# Fitting a nanobody to a molybdopterin converting factor

How does a binder cover an oily patch that has charged and polar groups all around it? Burying hydrocarbon pays, but a polar group stripped of water needs a new partner. That was the problem posed by our site on the molybdopterin converting factor from Acidiplasma.

Here was the target: MKINVRYFASIRDITGRDEECIEINSDDINELKTILFKKYPELLDRRQIFFAVNEEYYNGQRLKDSDNIAVFPQVSGG

And here was the starting nanobody: EVQLVESGGGVVQPGRSLRLSCAASGFTSEFYEDHWVRQAPGKGLEWIGNITRKGSPDYNPSLKSLVTISRDDSTNTLYLQMNSLRAEDTAIYYCARAIFGGFFHLGGGDADSWGKGTLVTVSS

The two are predicted to dock like this:
Amino acid sequence: MKINVRYFASIRDITGRDEECIEINSDDINELKTILFKKYPELLDRRQIFFAVNEEYYNGQRLKDSDNIAVFPQVSGG
Amino acid sequence: EVQLVESGGGVVQPGRSLRLSCAASGFTSEFYEDHWVRQAPGKGLEWIGNITRKGSPDYNPSLKSLVTISRDDSTNTLYLQMNSLRAEDTAIYYCARAIFGGFFHLGGGDADSWGKGTLVTVSS
């Protein structure tokens, strides 16, 4: 399946792009996370990052083809 | 697969210190973090803190002065040091392992593996 990934705030500085399409073989977000952390190892140096699936915080949802995933840091100033 | 086993719980007097252990067996090449979480009787899960793959701990601000999280990579063991224990620290203490990017800081408990927990009772 193909997943649309968007990067926000300082995450864009690490990835060097606003968005990309990533192909995965399962419906498990852990596969997507593994791909992203291998591609962008600097993500692992952050204190926190968050994932949202179709504008909802990830909380165990299974992924579907063409889902939209947002990757963003802890909100600063809050 | 990863198995997590907590130990070191028991009955302790107020004001004492206690060190909990979480032994991990099995291995993955995943990008994991380890967490300590507790649940007091009749309450929800409370995140205590985590430690990253690189050994950098982070803590619940409410508990930061009372706890220290460490990890011994040679034995694949996670530790929780608790000081100046109070009756409100009575809880089941769990370790959890999750791939980085979870919700533990927001009170979410989305982990890939959980231990069975170890009971700590602080009583005079």
């Amino acid at each position: 399946m193909k997943i649309n990934v968007r990067y926000f705030a300082s995450i864009r500085d690490i990835t060097g792009r606003d968005e990309e399409c990533i192909e995965i073989n399962s419906d498990d977000i852990n596969e997507l996370k593994t791909i992203l952390f291998k591609k962008y190892p600097e993500l692992l140096d952050r204190r926190q990052i968050f994932f949202a699936v179709n504008e909802e915080y990830y909380n165990g949802q299974r992924l579907k083809d063409s889902d939209n995933i947002a990757v963003f840091p802890q909100v600063s100033g809050g | 697969e990863v198995q997590l086993v907590e130990s070191g719980g028991g009955v302790v007097q107020p004001g004492r210190s206690l060190r909990l252990s979480c032994a991990a067996s099995g291995f993955t090449s995943e990008f994991y973090e380890d967490h300590w979480v507790r649940q007091a009787p009749g309450k929800g899960l409370e995140w205590i803190g985590n430690i990253t793959r690189k050994g950098s701990p982070d803590y619940n601000p409410s508990l930061k002065s009372l706890v220290t999280i460490s990890r011994d990579d040679s034995t694949n063991t996670l530790y929780l040091q608790m000081n100046s224990l109070r009756a409100e620290d009575t809880a089941i203490y769990y370790c959890a392992r999750a791939i980085f990017g979870g919700f533990f800081h927001l009170g979410g408990g989305d982990a890939d593996s959980w231990g069975k927990g170890t009971l700590v009772t602080v009583s005079s």

The structures and binding effects were all model predictions, and experiments might tell a different story. Numbering is sequential along each chain and follows no antibody scheme.

At the start, the binder's Phe31 in CDR1, with Ile99 and Phe100 in CDR3, gathered around the target's helical Phe37. In CDR2, Lys54 and Asp58 formed salt bridges with target Asp45 and Arg47, respectively. Each mutant was built on the best design so far, the incumbent, and judged against it.

## 1. E30D

Computationally, the binder carrying E30D bound less well than the incumbent. Glu30, in CDR1, had no lasting partner on the target, yet shortening it by a methylene left the binder without a reliable placement. The contacts did not explain why.

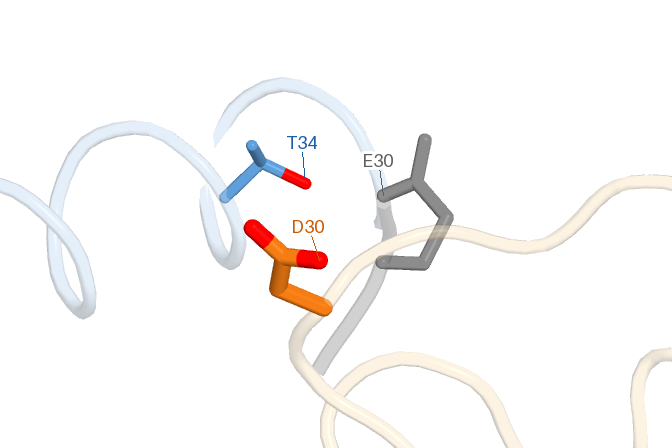
E30D overlaid on the earlier pose near target Thr34, with the old side chain gray, the new one orange and the target blue. Throughout, dashed lines are the polar contacts of just the one model drawn; a bond that most other predictions lack is treated as absent in the text.

## 2. H105Q

The complex with the H105Q mutant was predicted to be looser than the incumbent's. His105, in CDR3, had rested against target Gln48 and hydrogen-bonded to it. Glutamine can also hydrogen-bond, but the mutant's pose was uncertain, so perhaps the ring's shape mattered.

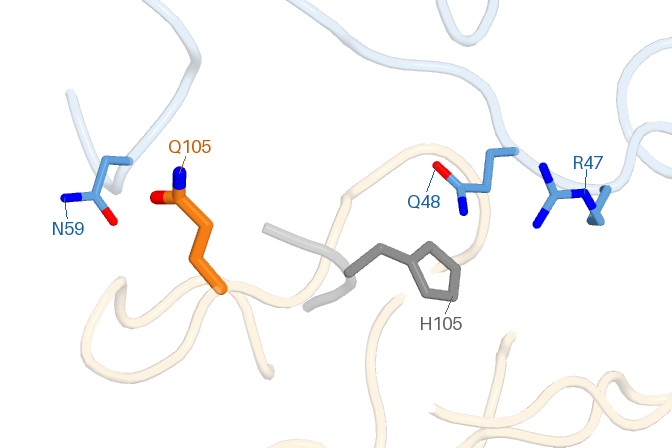
H105Q overlaid on the earlier pose, with target Arg47, Gln48 and Asn59.

## 3. H105F

Put simply, H105F made the modelled binder stick less tightly. Phenylalanine kept a ring but could not supply the hydrogen bond to target Gln48, and no dependable pose emerged. Together with glutamine, it suggested that histidine suited this spot by being both flat and polar.

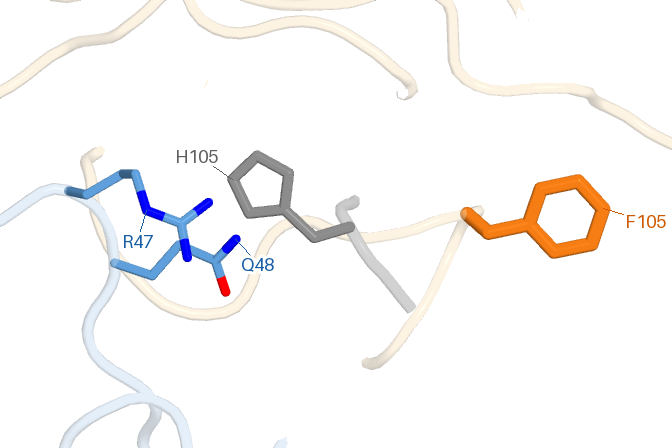
H105F overlaid on the earlier pose, with target Arg47 and Gln48.

## 4. S56I

The predicted effect of S56I was stronger binding, and this mutant became the incumbent. Neither serine nor isoleucine at this CDR2 position touched the target consistently. Elsewhere, binder Ile99 gained a backbone hydrogen bond to target Lys33, so the benefit may have been indirect.

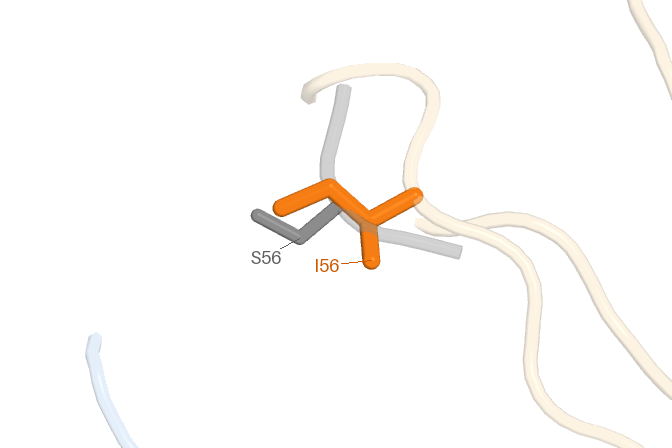
S56I, with no target residue near enough to draw.

## 5. K54R

Computationally, the K54R binder compared unfavorably with the incumbent. Arginine kept lysine's salt bridge to target Asp45 and added packing on Leu44, while its CDR2 neighbors also gained contacts. But binder Ile99 lost its hold on target Lys33 and Phe37, which may have outweighed the local gains.

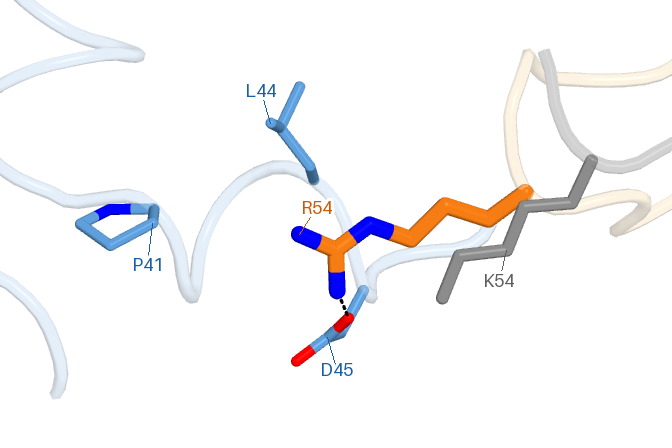
K54R with target Pro41, Leu44 and Asp45.

## 6. F103N and D110Y

With F103N and D110Y, the complex was predicted to hold far less tightly. In CDR3, Phe103 had lain against target Phe50, and Asp110 against Tyr58. The mutant could not be placed with confidence, and neither swap could be blamed alone.

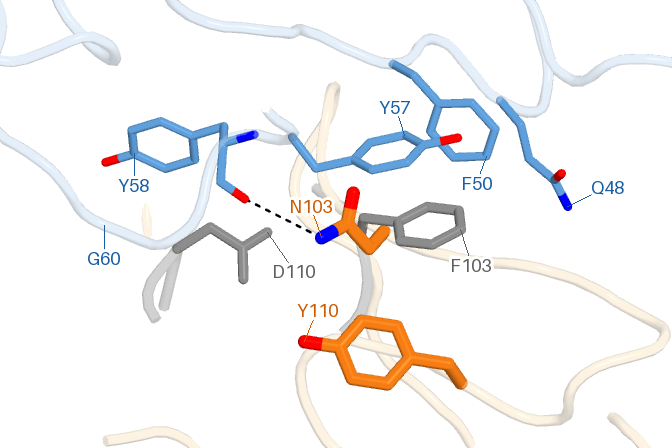
F103N and D110Y with target Gln48, Phe50, Tyr57, Tyr58 and Gly60.

## 7. G108R

In short, G108R loosened the binder's predicted grip. Gly108, in CDR3, had only grazed target Asn59, and the arginine mutant found no settled pose. The loop may have needed glycine's small size or backbone freedom here.

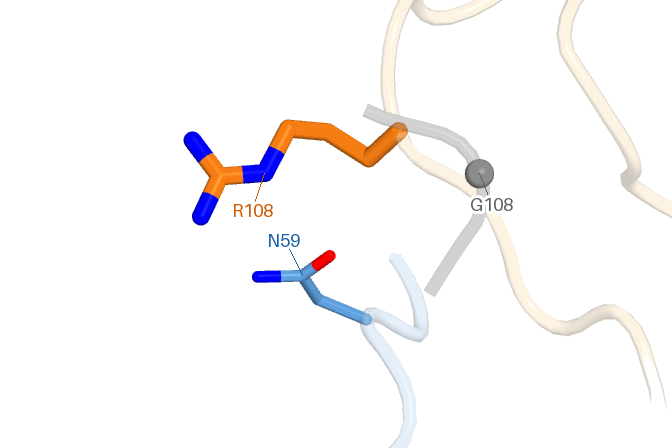
G108R with target Asn59.

## 8. R53P and D110Y

The expected effect of R53P with D110Y was stronger binding, and both swaps were carried forward. Where Asp110 had packed against target Tyr58 alone, tyrosine spread across the loop of Tyr58, Asn59 and Gly60, a plausible seat for a broad ring.

In CDR2, proline gave up most of arginine's contact with target Leu44, but binder Lys54 now leaned on that leucine, and Thr52 and Ile56 on target Arg47. Binder Gly101 and Gly109 lost backbone hydrogen bonds. Either swap, or both, could have driven the gain.

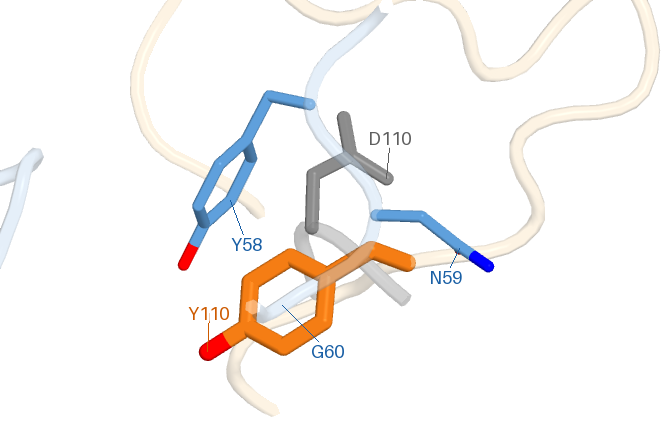
D110Y with target Tyr58, Asn59 and Gly60.

## 9. D58I and I99H

Computationally, the binder carrying D58I and I99H bound far worse than the incumbent. Its Asp58 had touched target Arg47 and hydrogen-bonded to Gln48, while its Ile99 had nestled against target Asn30, Lys33 and Phe37. No trustworthy pose remained. Removing an acid beside arginine could have hurt, as could putting a polar ring against the helix.

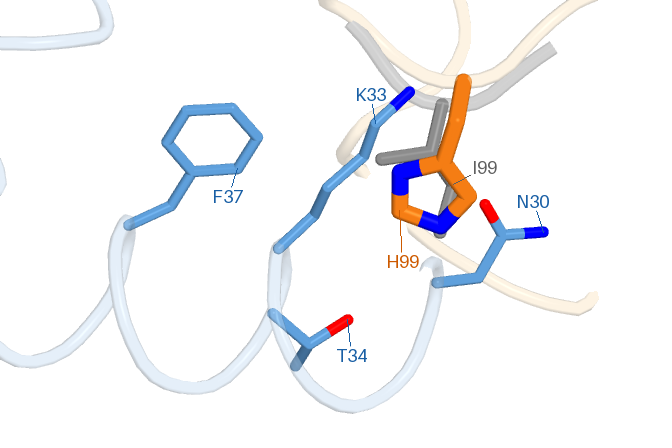
I99H with target Asn30, Lys33, Thr34 and Phe37.

## 10. F100P and Y110W

The modelled complex with F100P and Y110W was far weaker than the incumbent's, and its geometry was unresolved. Binder Phe100 had sat among target Phe37, Leu44, Arg47, Gln48 and Ile49, with a backbone hydrogen bond to Lys33. Proline lacks both the aromatic ring and a backbone NH, making it the natural suspect, though tryptophan might also have fitted poorly on the target's Tyr58 loop.

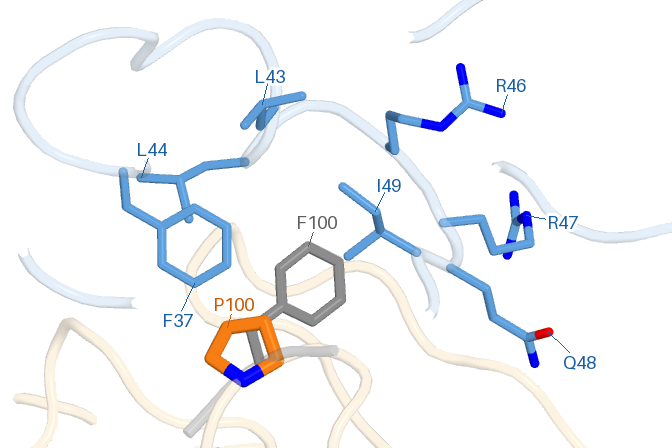
F100P overlaid on the earlier pose, with target residues including Phe37, Leu44 and Ile49.

## 11. F103W and D112Y

Put simply, F103W with D112Y made the binder stick far less tightly in the prediction. Its Phe103 had contacted target Phe50, Phe51 and Tyr57, and its Asp112 had hydrogen-bonded to target Asn30. With no convincing pose to inspect, crowding and loss of that bond were both possible causes.

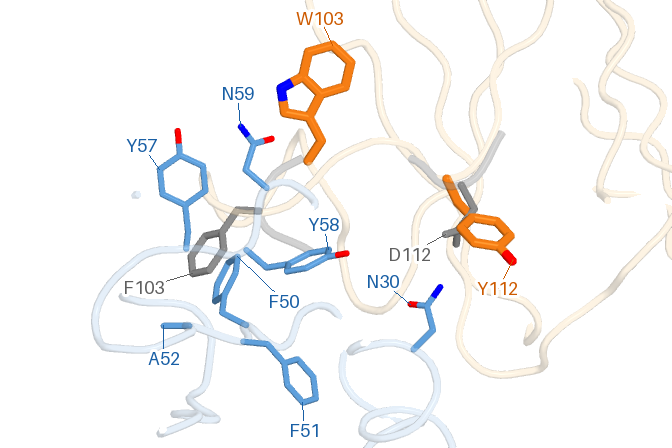
F103W and D112Y overlaid on the earlier pose, with target residues including Asn30, Phe50 and Tyr57.

## 12. K54W and D58T

The computed effect of K54W with D58T was far weaker binding. These swaps removed the CDR2 charges that had faced target Asp45 and Arg47, and the binder's placement became uncertain. Lost charge pairing was a reasonable explanation, although tryptophan's bulk could have contributed.

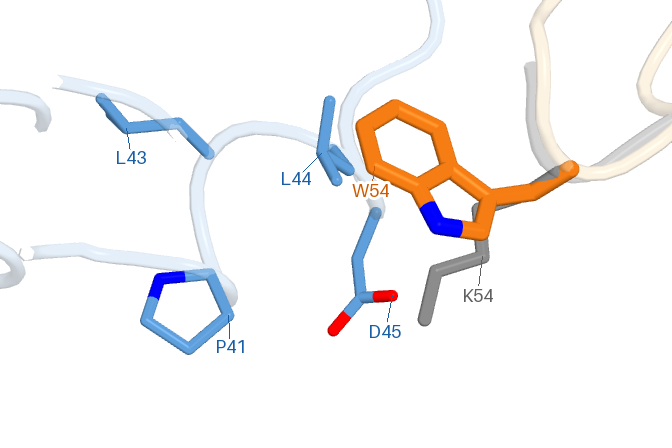
K54W overlaid on the earlier pose, with target Pro41, Leu43, Leu44 and Asp45.

## 13. D112L

Computationally, the D112L binder compared very unfavorably with the incumbent. Aspartate had hydrogen-bonded to target Asn30, which leucine merely brushed. Binder Gly101 and Gly102 gained backbone hydrogen bonds, but Asp58 lost its bond to target Gln48, and Ile99 lost its bond to Lys33 and its packing on Phe37. This lone swap suggested that a small polar contact helped position CDR3.

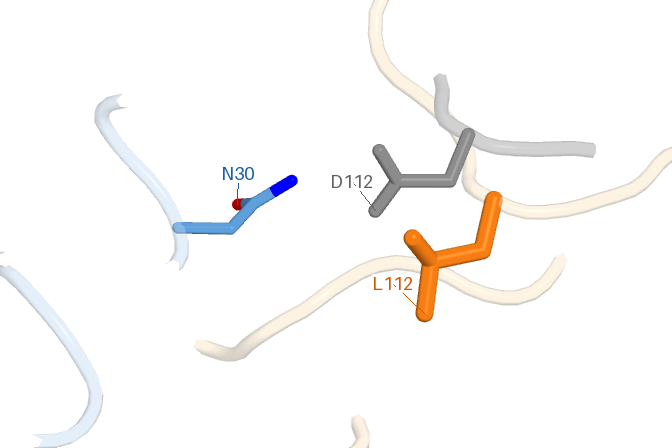
D112L with target Asn30.

## 14. F100L and H105I

The complex with F100L and H105I was predicted to be far looser, and it had no well-defined pose. Leucine offered less surface than phenylalanine to the pocket by target Phe37 and Leu44. Isoleucine, replacing a histidine that had touched target Gln48 and Phe50, could not keep the hydrogen bond to Gln48. Hydrophobicity alone was apparently not enough for this pair.

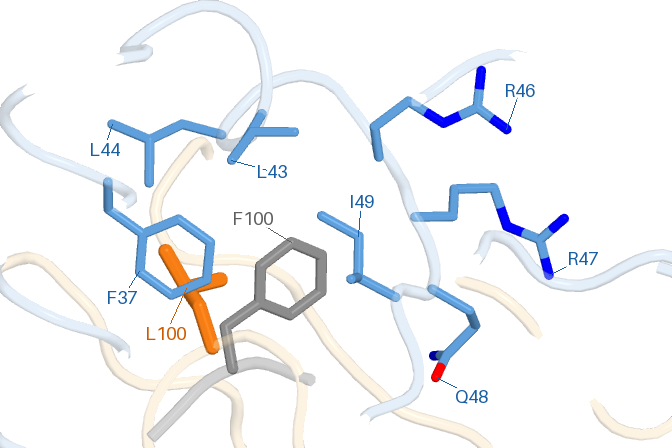
F100L with target residues including Phe37, Leu44 and Ile49.

## 15. P57I and F103N

In short, P57I with F103N tightened the predicted grip, giving a new incumbent. Binder position 57 kept its backbone hydrogen bond to target Arg47. Asn103 gave up the ring's packing on target Phe51 and Tyr57, but stayed against Phe50 and hydrogen-bonded to the backbones of Phe51 and Tyr58. Satisfying that backbone may have offset the lost contacts of binder Thr52 with Arg47 and Asp58 with Gln48.

Recall that Asn103 and Tyr110 together had fared badly in mutant 6. Here Pro53 and Ile57 accompanied them, so the surrounding sequence seemed to matter.

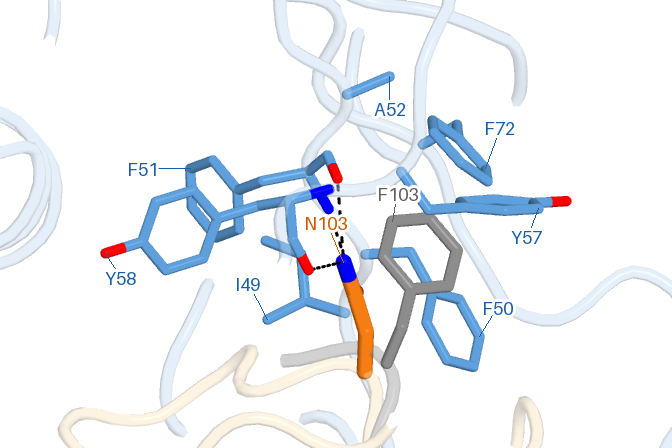
F103N with target residues including Phe50, Phe51, Tyr57 and Tyr58.

## 16. G109L

The expected effect of G109L was stronger binding, and the swap was kept. Like glycine before it, this CDR3 leucine only skimmed target Asn59. However, binder Asn103 gained a hydrogen bond to that residue, so leucine may have helped by shaping the loop.

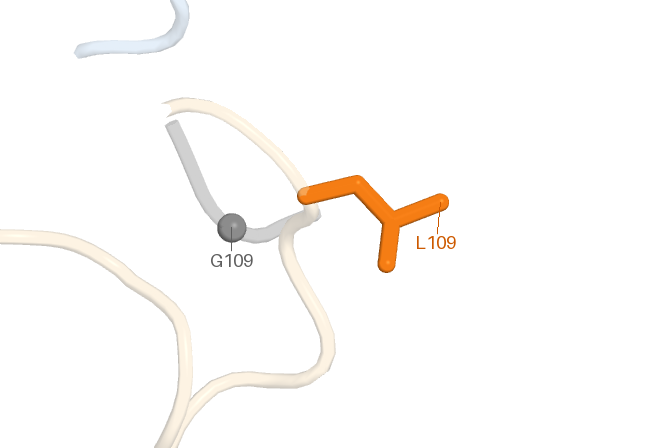
G109L, with no target residue near enough to draw.

## 17. K54R and I99F

Computationally, the binder carrying K54R and I99F bound less well than the incumbent. Arg54 kept lysine's contacts with target Leu44 and Asp45 and added a hydrogen bond to the Pro41 backbone. Phe99 still touched target Asn30 and Lys33, but lost the Phe37 packing and the backbone bond to Lys33. The same losses had accompanied K54R alone, so phenylalanine was not necessarily responsible.

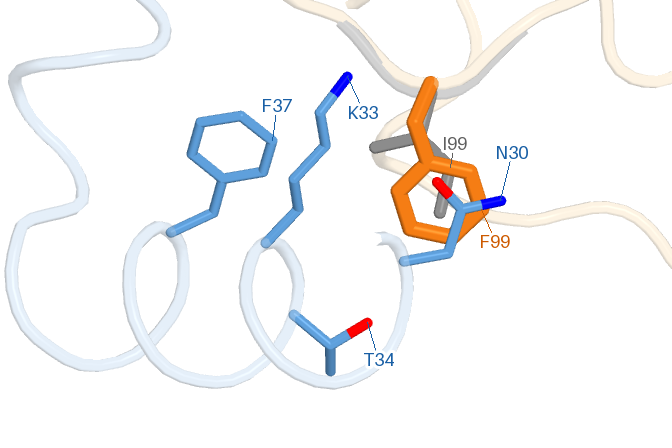
I99F with target Asn30, Lys33, Thr34 and Phe37.

## 18. F100Y and L106F

The modelled complex with F100Y and L106F held less tightly than the incumbent's. Tyr100 kept most of the pocket contacts and hydrogen-bonded to the backbones of target Leu43 and Arg46. Phe106, like leucine, lay against target Phe50 and Tyr57. Although binder Tyr110 gained a backbone hydrogen bond, Gly101 and Asn103 lost bonds and His105 left target Phe50. The larger side chains may have nudged CDR3 out of place.

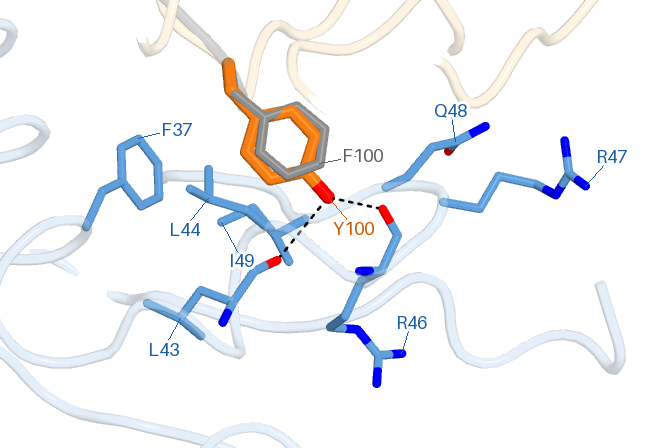
F100Y with target residues including Phe37, Leu43, Leu44 and Arg46.

## What the target asked of a binder

The best design was mutant 16, which carried R53P, S56I, P57I, F103N, G109L and D110Y and was predicted to bind far better than the start.

Here was its sequence: EVQLVESGGGVVQPGRSLRLSCAASGFTSEFYEDHWVRQAPGKGLEWIGNITPKGIIDYNPSLKSLVTISRDDSTNTLYLQMNSLRAEDTAIYYCARAIFGGNFHLGGLYADSWGKGTLVTVSS

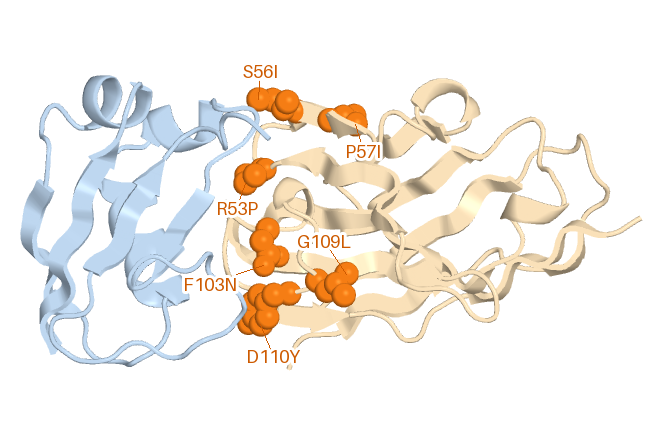
The final complex, with the target pale blue, the binder pale orange and side chains that differ from the start as orange spheres.

So what did the predictions favor? At the center was a hydrophobic cluster of binder Phe31, Ile99 and Phe100 around target Phe37, with CDR3 backbone bonds to Lys33. Beside it, binder His105 and Leu106 covered target Phe50, and Tyr110 lay along the loop from Tyr58 to Gly60.

Around that packing, they favored matched polar partners: binder Lys54 with target Asp45, Asp58 with Arg47, Asp112 with Asn30 and, in this sequence context, Asn103 with Asn59 and the Tyr58 backbone. Isoleucine at binder position 56 and leucine at 109 also helped, perhaps indirectly.

They disfavored the lone swaps tried at binder Glu30, Lys54, His105, Gly108 and especially Asp112, along with every pair that altered Asp58, Ile99 or Phe100. Above all, they argued against buying new contacts at the expense of CDR3's fit against the target's helix.